Engineer: The target is the Link domain of bovine aggrecan core protein: EVFYATSPEKFTFQEAANECRRLGARLATTGQLYLAWQGGMDMCSAGWLADRSVRYPISKARPNCGGNLLGVRTVYLHANQTGYPDPSSRYDAICYT
The starting nanobody, numbered sequentially like the target, is: EVQLVESGGGLVQPGGSLTLSCAASGFTISNYLMAWYRQAPGKKRELVAYIYPNGFTPYMKSVKGRFTISRDNAKNSVYLQMNSLRAEDTAVYYCAAYDDDDNRFYWGQGTLVTVSS

Co-folded model of the target and the binder:
């Protein structure tokens, strides 16, 4: 089961891994998130995954989330971004149990 | 106006039980990620349990099996049943709603739970 852990401060990569562990889970893989998205998961918030990427699942198109595109999206703020932000950046945690 | 109002806190002996309630107004809880958080003195506020719109309920490890989060959509309320309470469960408990479209948390005022012999 894939789920988000969140907080007002969000999490660095290590904090996200620790938070999933505290909840009896571990960081989800991209494949696990993709399957959850196929099952209808929708969350307009980027979260850390086990491969140190950040992604968010969009099943309901809207301009403020994924630019009206469906899918497992990532954050592209600059032309040379790869979706693998610095581990000290803060995002939600995407957990798998 | 969004409001969350917690109730049900109090003093209880170790091994006892309490039920916390969170009444929501200004929005419909069935569409939101609802949660209970707690904050012990000198510690950061920490997630205790979530309840997702689809009914999935993850718990922190130390409360799994002892606490149950639930909701009643007709009463627009969320509950936390706390059983087998321990001294380490002493904290102010907060109800929260997360609106992912706005990336915004809404918080209640908190209700104090004290577990003491």
């Amino acid at each position: 089961e894939v789920f988000y852990a969140t907080s007002p401060e969000k999490f660095t990569f290590q904090e996200a891994a620790n938070e999933c562990r505290r909840l009896g889970a571990r960081l989800a893989t991209t494949g696990q998130l993709y399957l959850a998205w196929q099952g209808g998961m929708d969350m307009c918030s980027a979260g850390w995954l086990a491969d140190r990427s950040v992604r968010y699942p969009i099943s309901k198109a809207r301009p403020n989330c994924g630019g009206n595109l469906l899918g497992v999206r990532t954050v592209y703020l600059h032309a040379n971004q790869t979706g693998y932000p610095d581990p000290s950046s803060r995002y939600d945690a995407i957990c798998y149990t | 106006e969004v409001q969350l109002v917690e109730s049900g806190g109090g003093l209880v002996q170790p091994g006892g039980s309490l039920t916390l309630s969170c009444a929501a107004s200004g929005f419909t809880i069935s569409n939101y990620l609802m949660a209970w958080y707690r904050q012990a003195p000198g510690k950061k506020r920490e997630l205790v349990a979530y309840i997702y719109p689809n009914g999935f309920t993850p718990y922190m490890k130390s409360v799994k099996g002892r606490f149950t989060i639930s909701r009643d959509n007709a009463k627009n309320s969320v509950y936390l049943q706390m059983n087998s309470l321990r001294a380490e469960d002493t904290a102010v408990y907060y109800c929260a709603a997360y609106d992912d479209d706005d990336n915004r948390f809404y918080w209640g005022q908190g209700t104090l739970v004290t577990v003491s012999s």

Analyst: Every structure and binding outcome discussed here is computed, not measured.

Engineer: The starting nanobody has no reliable pose, so the contacts of its CDR2 Tyr59 are unknown. How does Tyr59→Phe fare?

Analyst: Predicted binding is essentially unchanged, and the starting design remains the incumbent, our best so far. Phe59 only grazes target Leu23, so removing the hydroxyl seems to offer little.

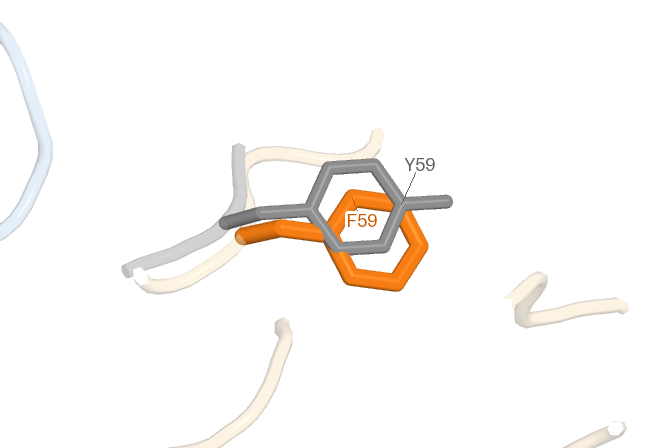
Tyr59→Phe, old side chain gray and new orange, with no target residue (otherwise blue) near enough to draw. The close-ups each come from a single predicted structure, whose polar contacts are dashed; the text counts only contacts that most of the models share.

Engineer: Would Asp101→Glu + Asn103→Asp, in CDR3 of that same unplaced design, mature affinity?

Analyst: Yes, predicted affinity rises, and this candidate becomes the incumbent. Glu101 forms a salt bridge with target Arg62, and Asp103 another with target Lys10. Longer reach and added negative charge plausibly suit these basic residues, though the replacements' contributions aren't separated here.

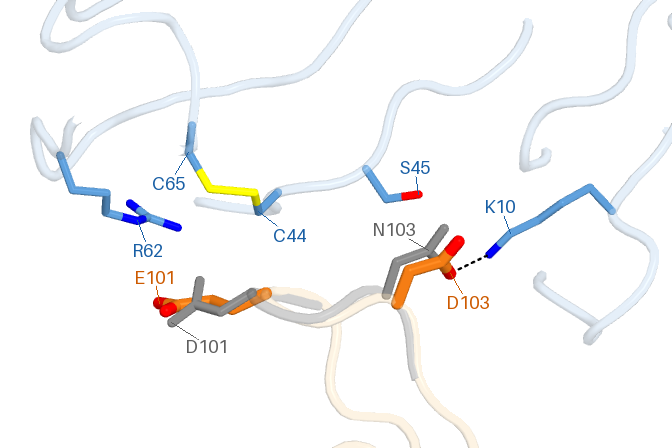
Asp101→Glu + Asn103→Asp, with target Lys10 and Arg62.

Engineer: In CDR3, Asp100 touches target Met43 and Cys44, near the like-charged Asp42, while Phe105 lies against target Thr6, Ser7 and Pro8. Is binding better or worse with Asp100→Ser + Phe105→Tyr?

Analyst: Neither; modelled binding is about equal, so the incumbent stays. Ser100 avoids the like charge and keeps a hydrogen bond to target Cys44's backbone. Tyr105 adds hydrogen bonds to target Thr6 and Ser7. Framework hydrogen bonds to target Arg22 disappear, perhaps offsetting these gains.

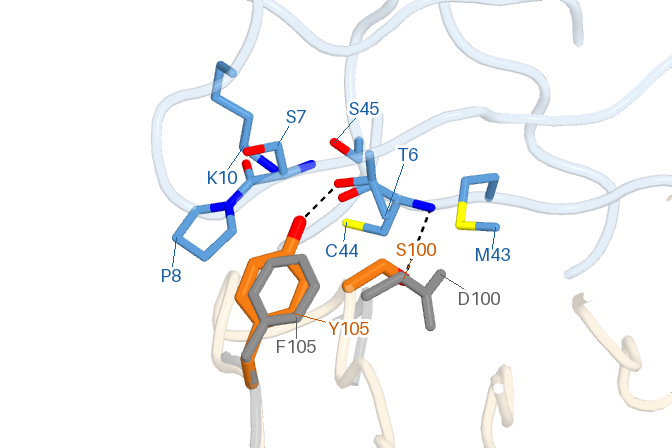
Asp100→Ser + Phe105→Tyr, with target Thr6, Ser7, Pro8, Met43 and Cys44.

Engineer: Ser30 in CDR1 has no steady contact, and Pro58 in CDR2 rests on target Phe3. Is Ser30→Arg + Pro58→Ile likely to strengthen binding?

Analyst: Yes, that is the prediction, and both carry forward. Arg30 finds no steady partner, while Ile58 reaches target Leu23 as well as Phe3. A branched hydrophobic side chain may fill that patch better, but Arg30 could also contribute.

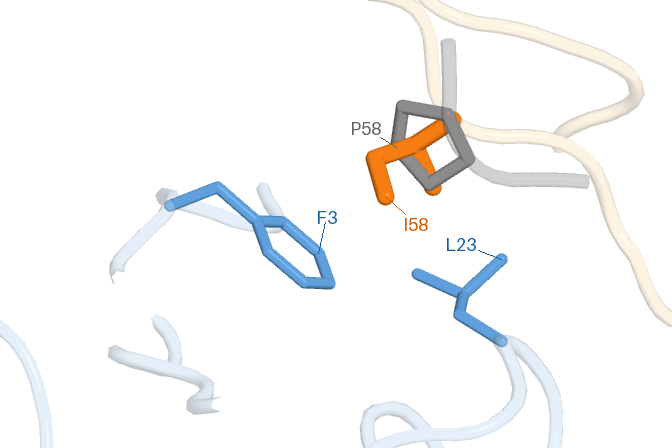
Pro58→Ile, with target Phe3 and Leu23.

Engineer: Binder Ile58 now spans that patch, and Glu101 touches target Cys65 besides pairing with Arg62. Characterise the outcome of Ile58→Val + Glu101→Asp.

Analyst: Predicted binding is impaired, so neither is kept. Val58 retains both partners. Asp101 keeps the salt bridge, loses target Cys65 and gains a backbone hydrogen bond to target Asn64. Shorter side chains may fit less snugly, though the contacts don't clearly explain the decline.

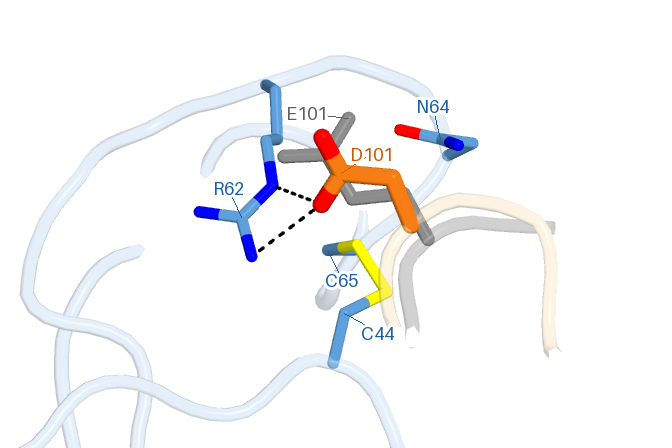
Glu101→Asp, with target Arg62, Asn64 and Cys65.

Engineer: Binder Asp103 pairs with target Lys10. Would Asp103→Asn count as affinity-maturing?

Analyst: No, computed affinity stays flat, and Asp103 remains. Asn103 hydrogen-bonds to target Lys10 and Ser45, suggesting that neutral polar contacts can substitute for this salt bridge.

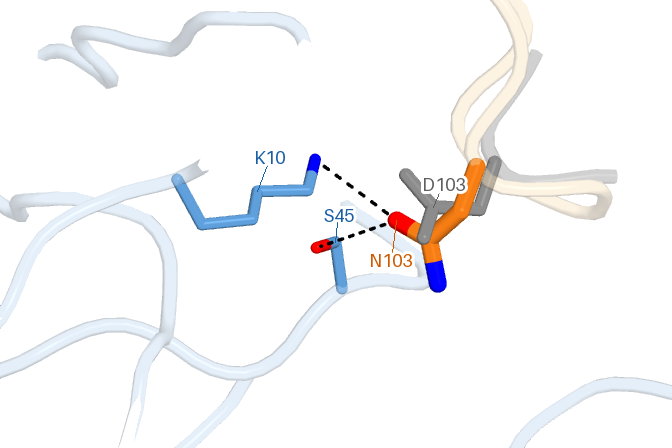
Asp103→Asn, with target Lys10 and Ser45.

Engineer: Phe56 in CDR2 leans on target Glu1 and Phe3. Does Phe56→His leave binding better or worse?

Analyst: Worse, by prediction, so the incumbent holds. His56 touches and hydrogen-bonds to target Glu1 but leaves Phe3, and binder Ile58 loses target Leu23. The polar ring probably covers this hydrophobic patch less well.

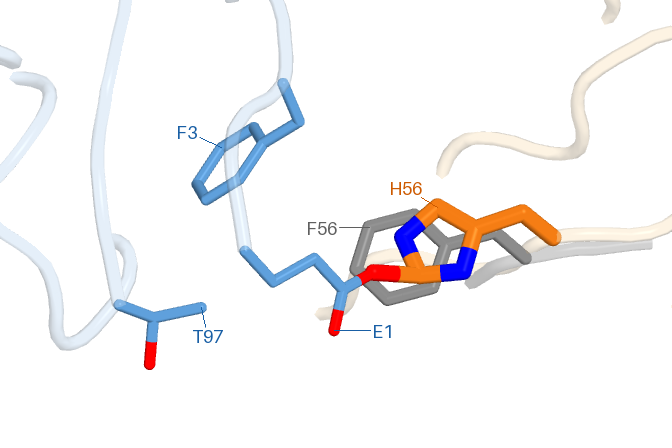
Phe56→His, with target Glu1, Phe3 and Thr97.

Engineer: Binder Asp100 still contacts target Met43 and Cys44, close to Asp42. Is Asp100→Ser alone likely to strengthen binding?

Analyst: No, it is predicted to be neutral and isn't adopted. Ser100 touches only target Met43, giving up the Cys44 hydrogen bond. Binder Glu101 now approaches target Asp42, so the repulsion may simply move.

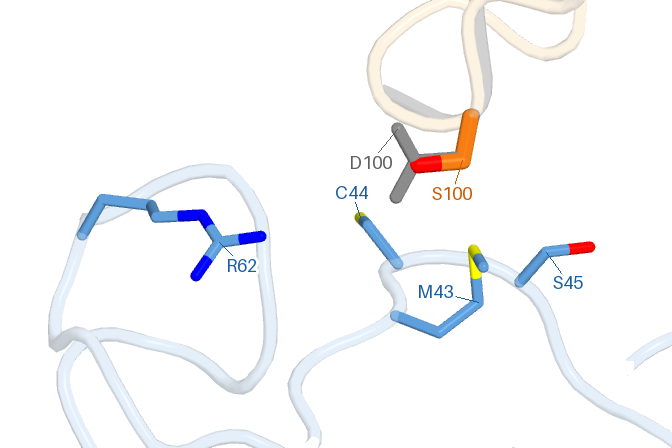
Asp100→Ser, with target Met43, Cys44, Ser45 and Arg62.

Engineer: Binder Tyr59 brushes target Leu23, and Phe105 covers target Thr6 through Pro8. What comes of Tyr59→Glu + Phe105→Val?

Analyst: Predicted binding is severely impaired, and the candidate is dropped. No dependable pose emerges, so there are no contacts to read. Losing the ring at 105, adding charge beside a leucine, or both could be responsible.

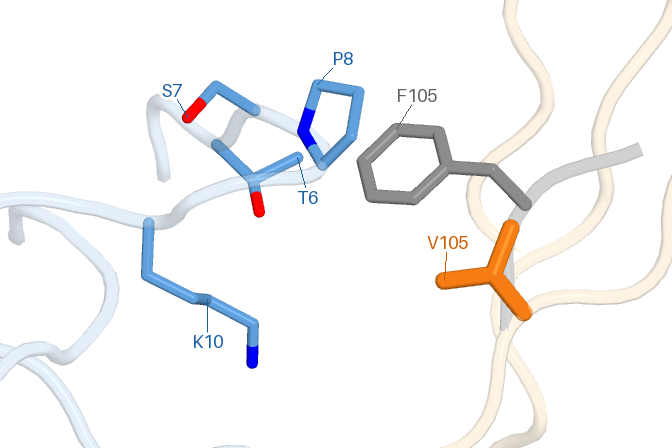
Phe105→Val, with target Thr6, Ser7, Pro8 and Lys10.

Engineer: Ile29 in CDR1 makes no lasting target contact. Does Ile29→Val mature affinity?

Analyst: Yes, modelled affinity improves, making this the incumbent. Val29 has no steady partner either, so contacts don't explain the gain. The smaller side chain might alter how the loop settles.

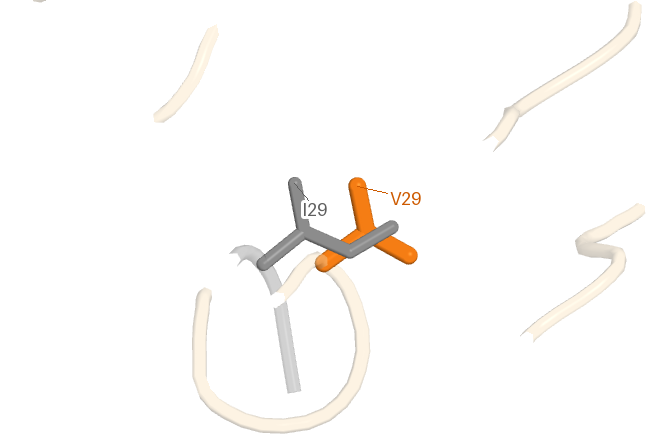
Ile29→Val, with no target residue close enough to show.

Engineer: Tyr52 in CDR2 touches target Phe3 and hydrogen-bonds to target Tyr4's backbone; binder Phe105 still covers target Thr6 through Pro8. Is Tyr52→Phe + Phe105→Tyr better or worse?

Analyst: Neither; predicted binding is about level, leaving the incumbent in place. Phe52 keeps its packing but loses the hydrogen bond, while Tyr105 adds bonds to target Thr6, Ser7 and Lys10. The lost and gained hydroxyls may offset each other.

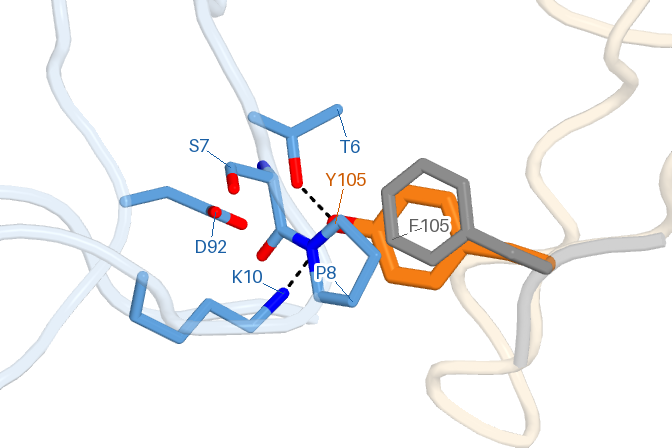
Phe105→Tyr, with target Thr6, Ser7, Pro8 and Lys10.

Engineer: Tyr50 in CDR2 sits on target Ala5 and hydrogen-bonds to target Thr6's backbone, where binder Phe105's patch begins. Should Tyr50→Leu + Phe105→Ser strengthen binding?

Analyst: No, it is expected to weaken binding greatly, and is discarded. The nanobody can no longer be placed reliably. Removing both rings probably strips support from this stretch of the target, though neither replacement is isolated.

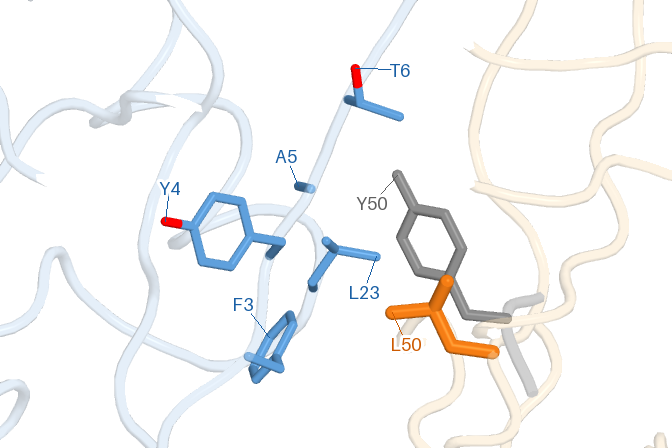
Tyr50→Leu, with target Phe3, Tyr4, Ala5 and Thr6.

Engineer: Return to binder Phe56, against target Glu1 and Phe3. How would you characterise Phe56→Asn?

Analyst: Computed binding is impaired, so Phe56 stays. Asn56 merely skims target Glu1 and, like histidine, loses target Phe3. Both results suggest that this position needs a hydrophobic surface.

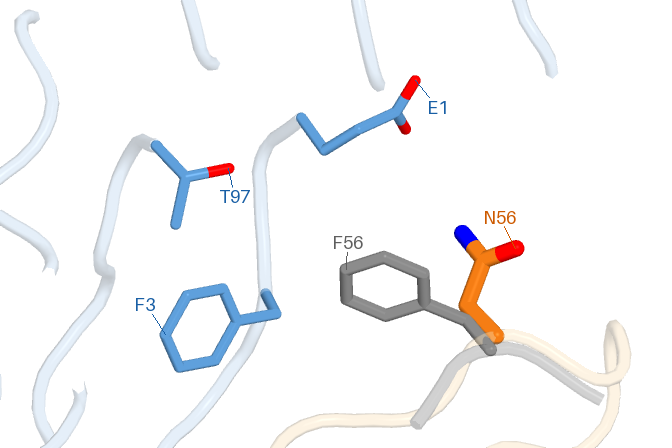
Phe56→Asn, with target Glu1, Phe3 and Thr97.

Engineer: Binder Asp100 still meets target Met43 and Cys44, and Phe105 target Thr6 through Pro8. Would Asp100→Ser + Phe105→Tyr mature the present incumbent's affinity?

Analyst: No, it erodes predicted affinity and is set aside. Tyr105 hydrogen-bonds to target Thr6, Ser7 and Lys10. Ser100 keeps its packing but loses the bond to target Cys44, and binder Glu101 nears target Asp42. This pair is neutral in the earlier design, so its effect apparently depends on the surrounding sequence.

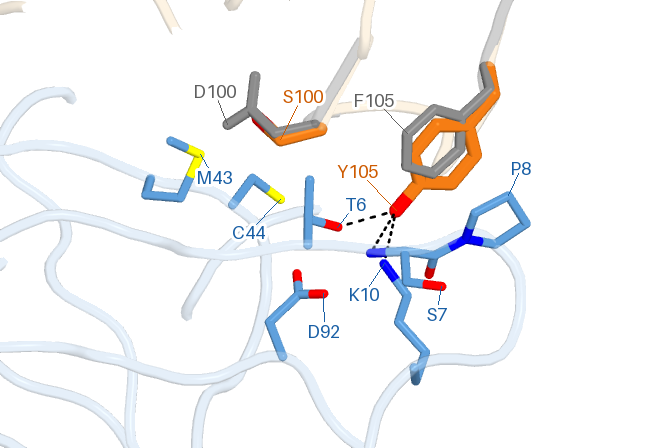
Asp100→Ser + Phe105→Tyr, with target Thr6, Ser7, Lys10, Met43 and Cys44.

Engineer: Binder Tyr50 holds target Ala5 and Thr6, with Phe105 along target Thr6 through Pro8. Does Tyr50→Gln + Phe105→Tyr bind better or worse?

Analyst: Far worse in the predictions, so the incumbent stands. Gln50 bonds to target Tyr4's backbone instead, without the Ala5 packing, and binder Ile58 and Lys61 lose target Leu23 and Arg22, respectively. Tyr105 again makes its extra hydrogen bonds. Other Tyr105 candidates fare less badly, which points toward the loss of Tyr50 without proving it.

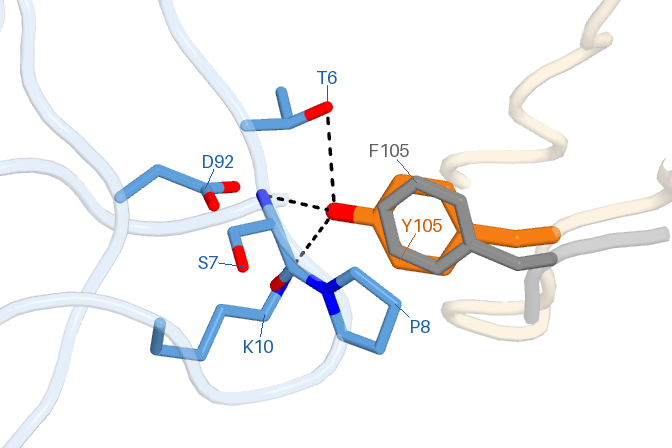
Phe105→Tyr, with target Thr6, Ser7, Pro8, Lys10 and Asp92.

Engineer: Binder Glu101 lies along target Arg62 in a salt bridge, and Asp103 pairs with target Lys10. Is Glu101→Asp + Asp103→Asn likely to tighten binding?

Analyst: No, weaker binding is predicted, and neither is retained. Asp101 keeps the salt bridge but loses the packing, while Asn103 hydrogen-bonds to target Lys10. Since Asp103→Asn alone is neutral in an earlier incumbent, the shortening at 101 is the likelier cause.

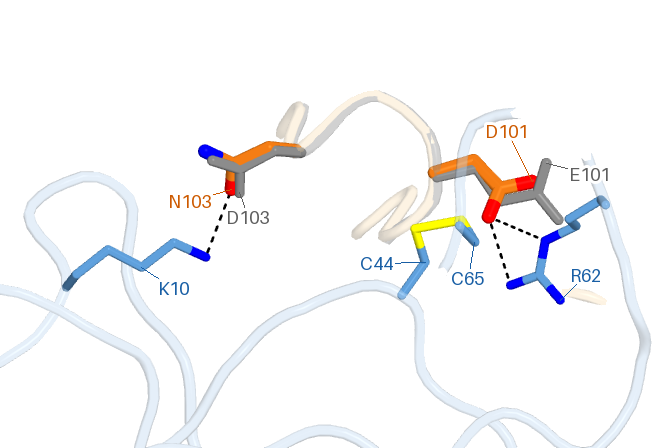
Glu101→Asp + Asp103→Asn, with target Lys10 and Arg62.

Engineer: Binder Tyr52 touches target Phe3 and bonds to Tyr4's backbone, while Ile58 spans target Phe3 and Leu23. What is the outcome of Tyr52→Phe + Ile58→Val?

Analyst: Modelled binding is impaired, so the incumbent remains. Both keep their packing partners, but Phe52 cannot make the hydrogen bond. Framework Tyr37 also loses its bond to target Thr6, and Glu46 its salt bridge with target Arg22. Together, these small trims may loosen the wider interface.

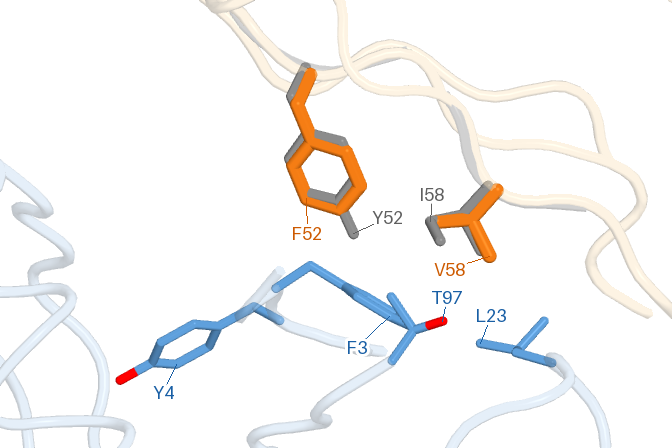
Tyr52→Phe + Ile58→Val, with target Phe3, Tyr4 and Leu23.

Engineer: Which design is best overall?

Analyst: The one carrying Ile29→Val + Ser30→Arg + Pro58→Ile + Asp101→Glu + Asn103→Asp: EVQLVESGGGLVQPGGSLTLSCAASGFTVRNYLMAWYRQAPGKKRELVAYIYPNGFTIYMKSVKGRFTISRDNAKNSVYLQMNSLRAEDTAVYYCAAYDDEDDRFYWGQGTLVTVSS

It is predicted to bind far better than the start, with moderate confidence in its interface.

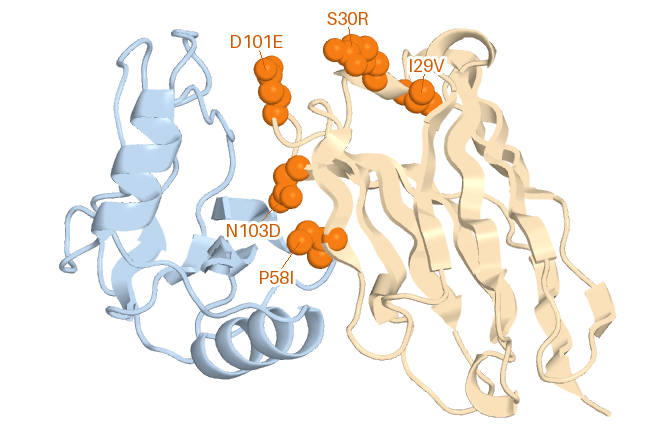
The final complex, target pale blue and binder pale orange, with side chains that differ from the start as orange spheres.

Engineer: What does this target want from a binder?

Analyst: The predictions favor hydrophobic Phe56 and Ile58 around target Phe3, with Ile58 extending to target Leu23. They favor tyrosines at binder positions 50 and 52, combining packing with hydrogen bonds to the target's backbone, and an aromatic ring at 105 over target Thr6 through Pro8, although that evidence comes from paired replacements. Glutamate at 101 appears to suit target Arg62, while either aspartate or asparagine at 103 serves target Lys10. Framework Glu46, Leu47, Met60 and Lys61 hold target Arg22, and the binder's Val29 helps without steady contact.

The predictions discourage polar replacements at 56, shortening 101 or 58 in the combinations seen, and stripping aromatic rings from 50 and 105. Extra hydrogen bonds alone are no assurance of better predicted binding.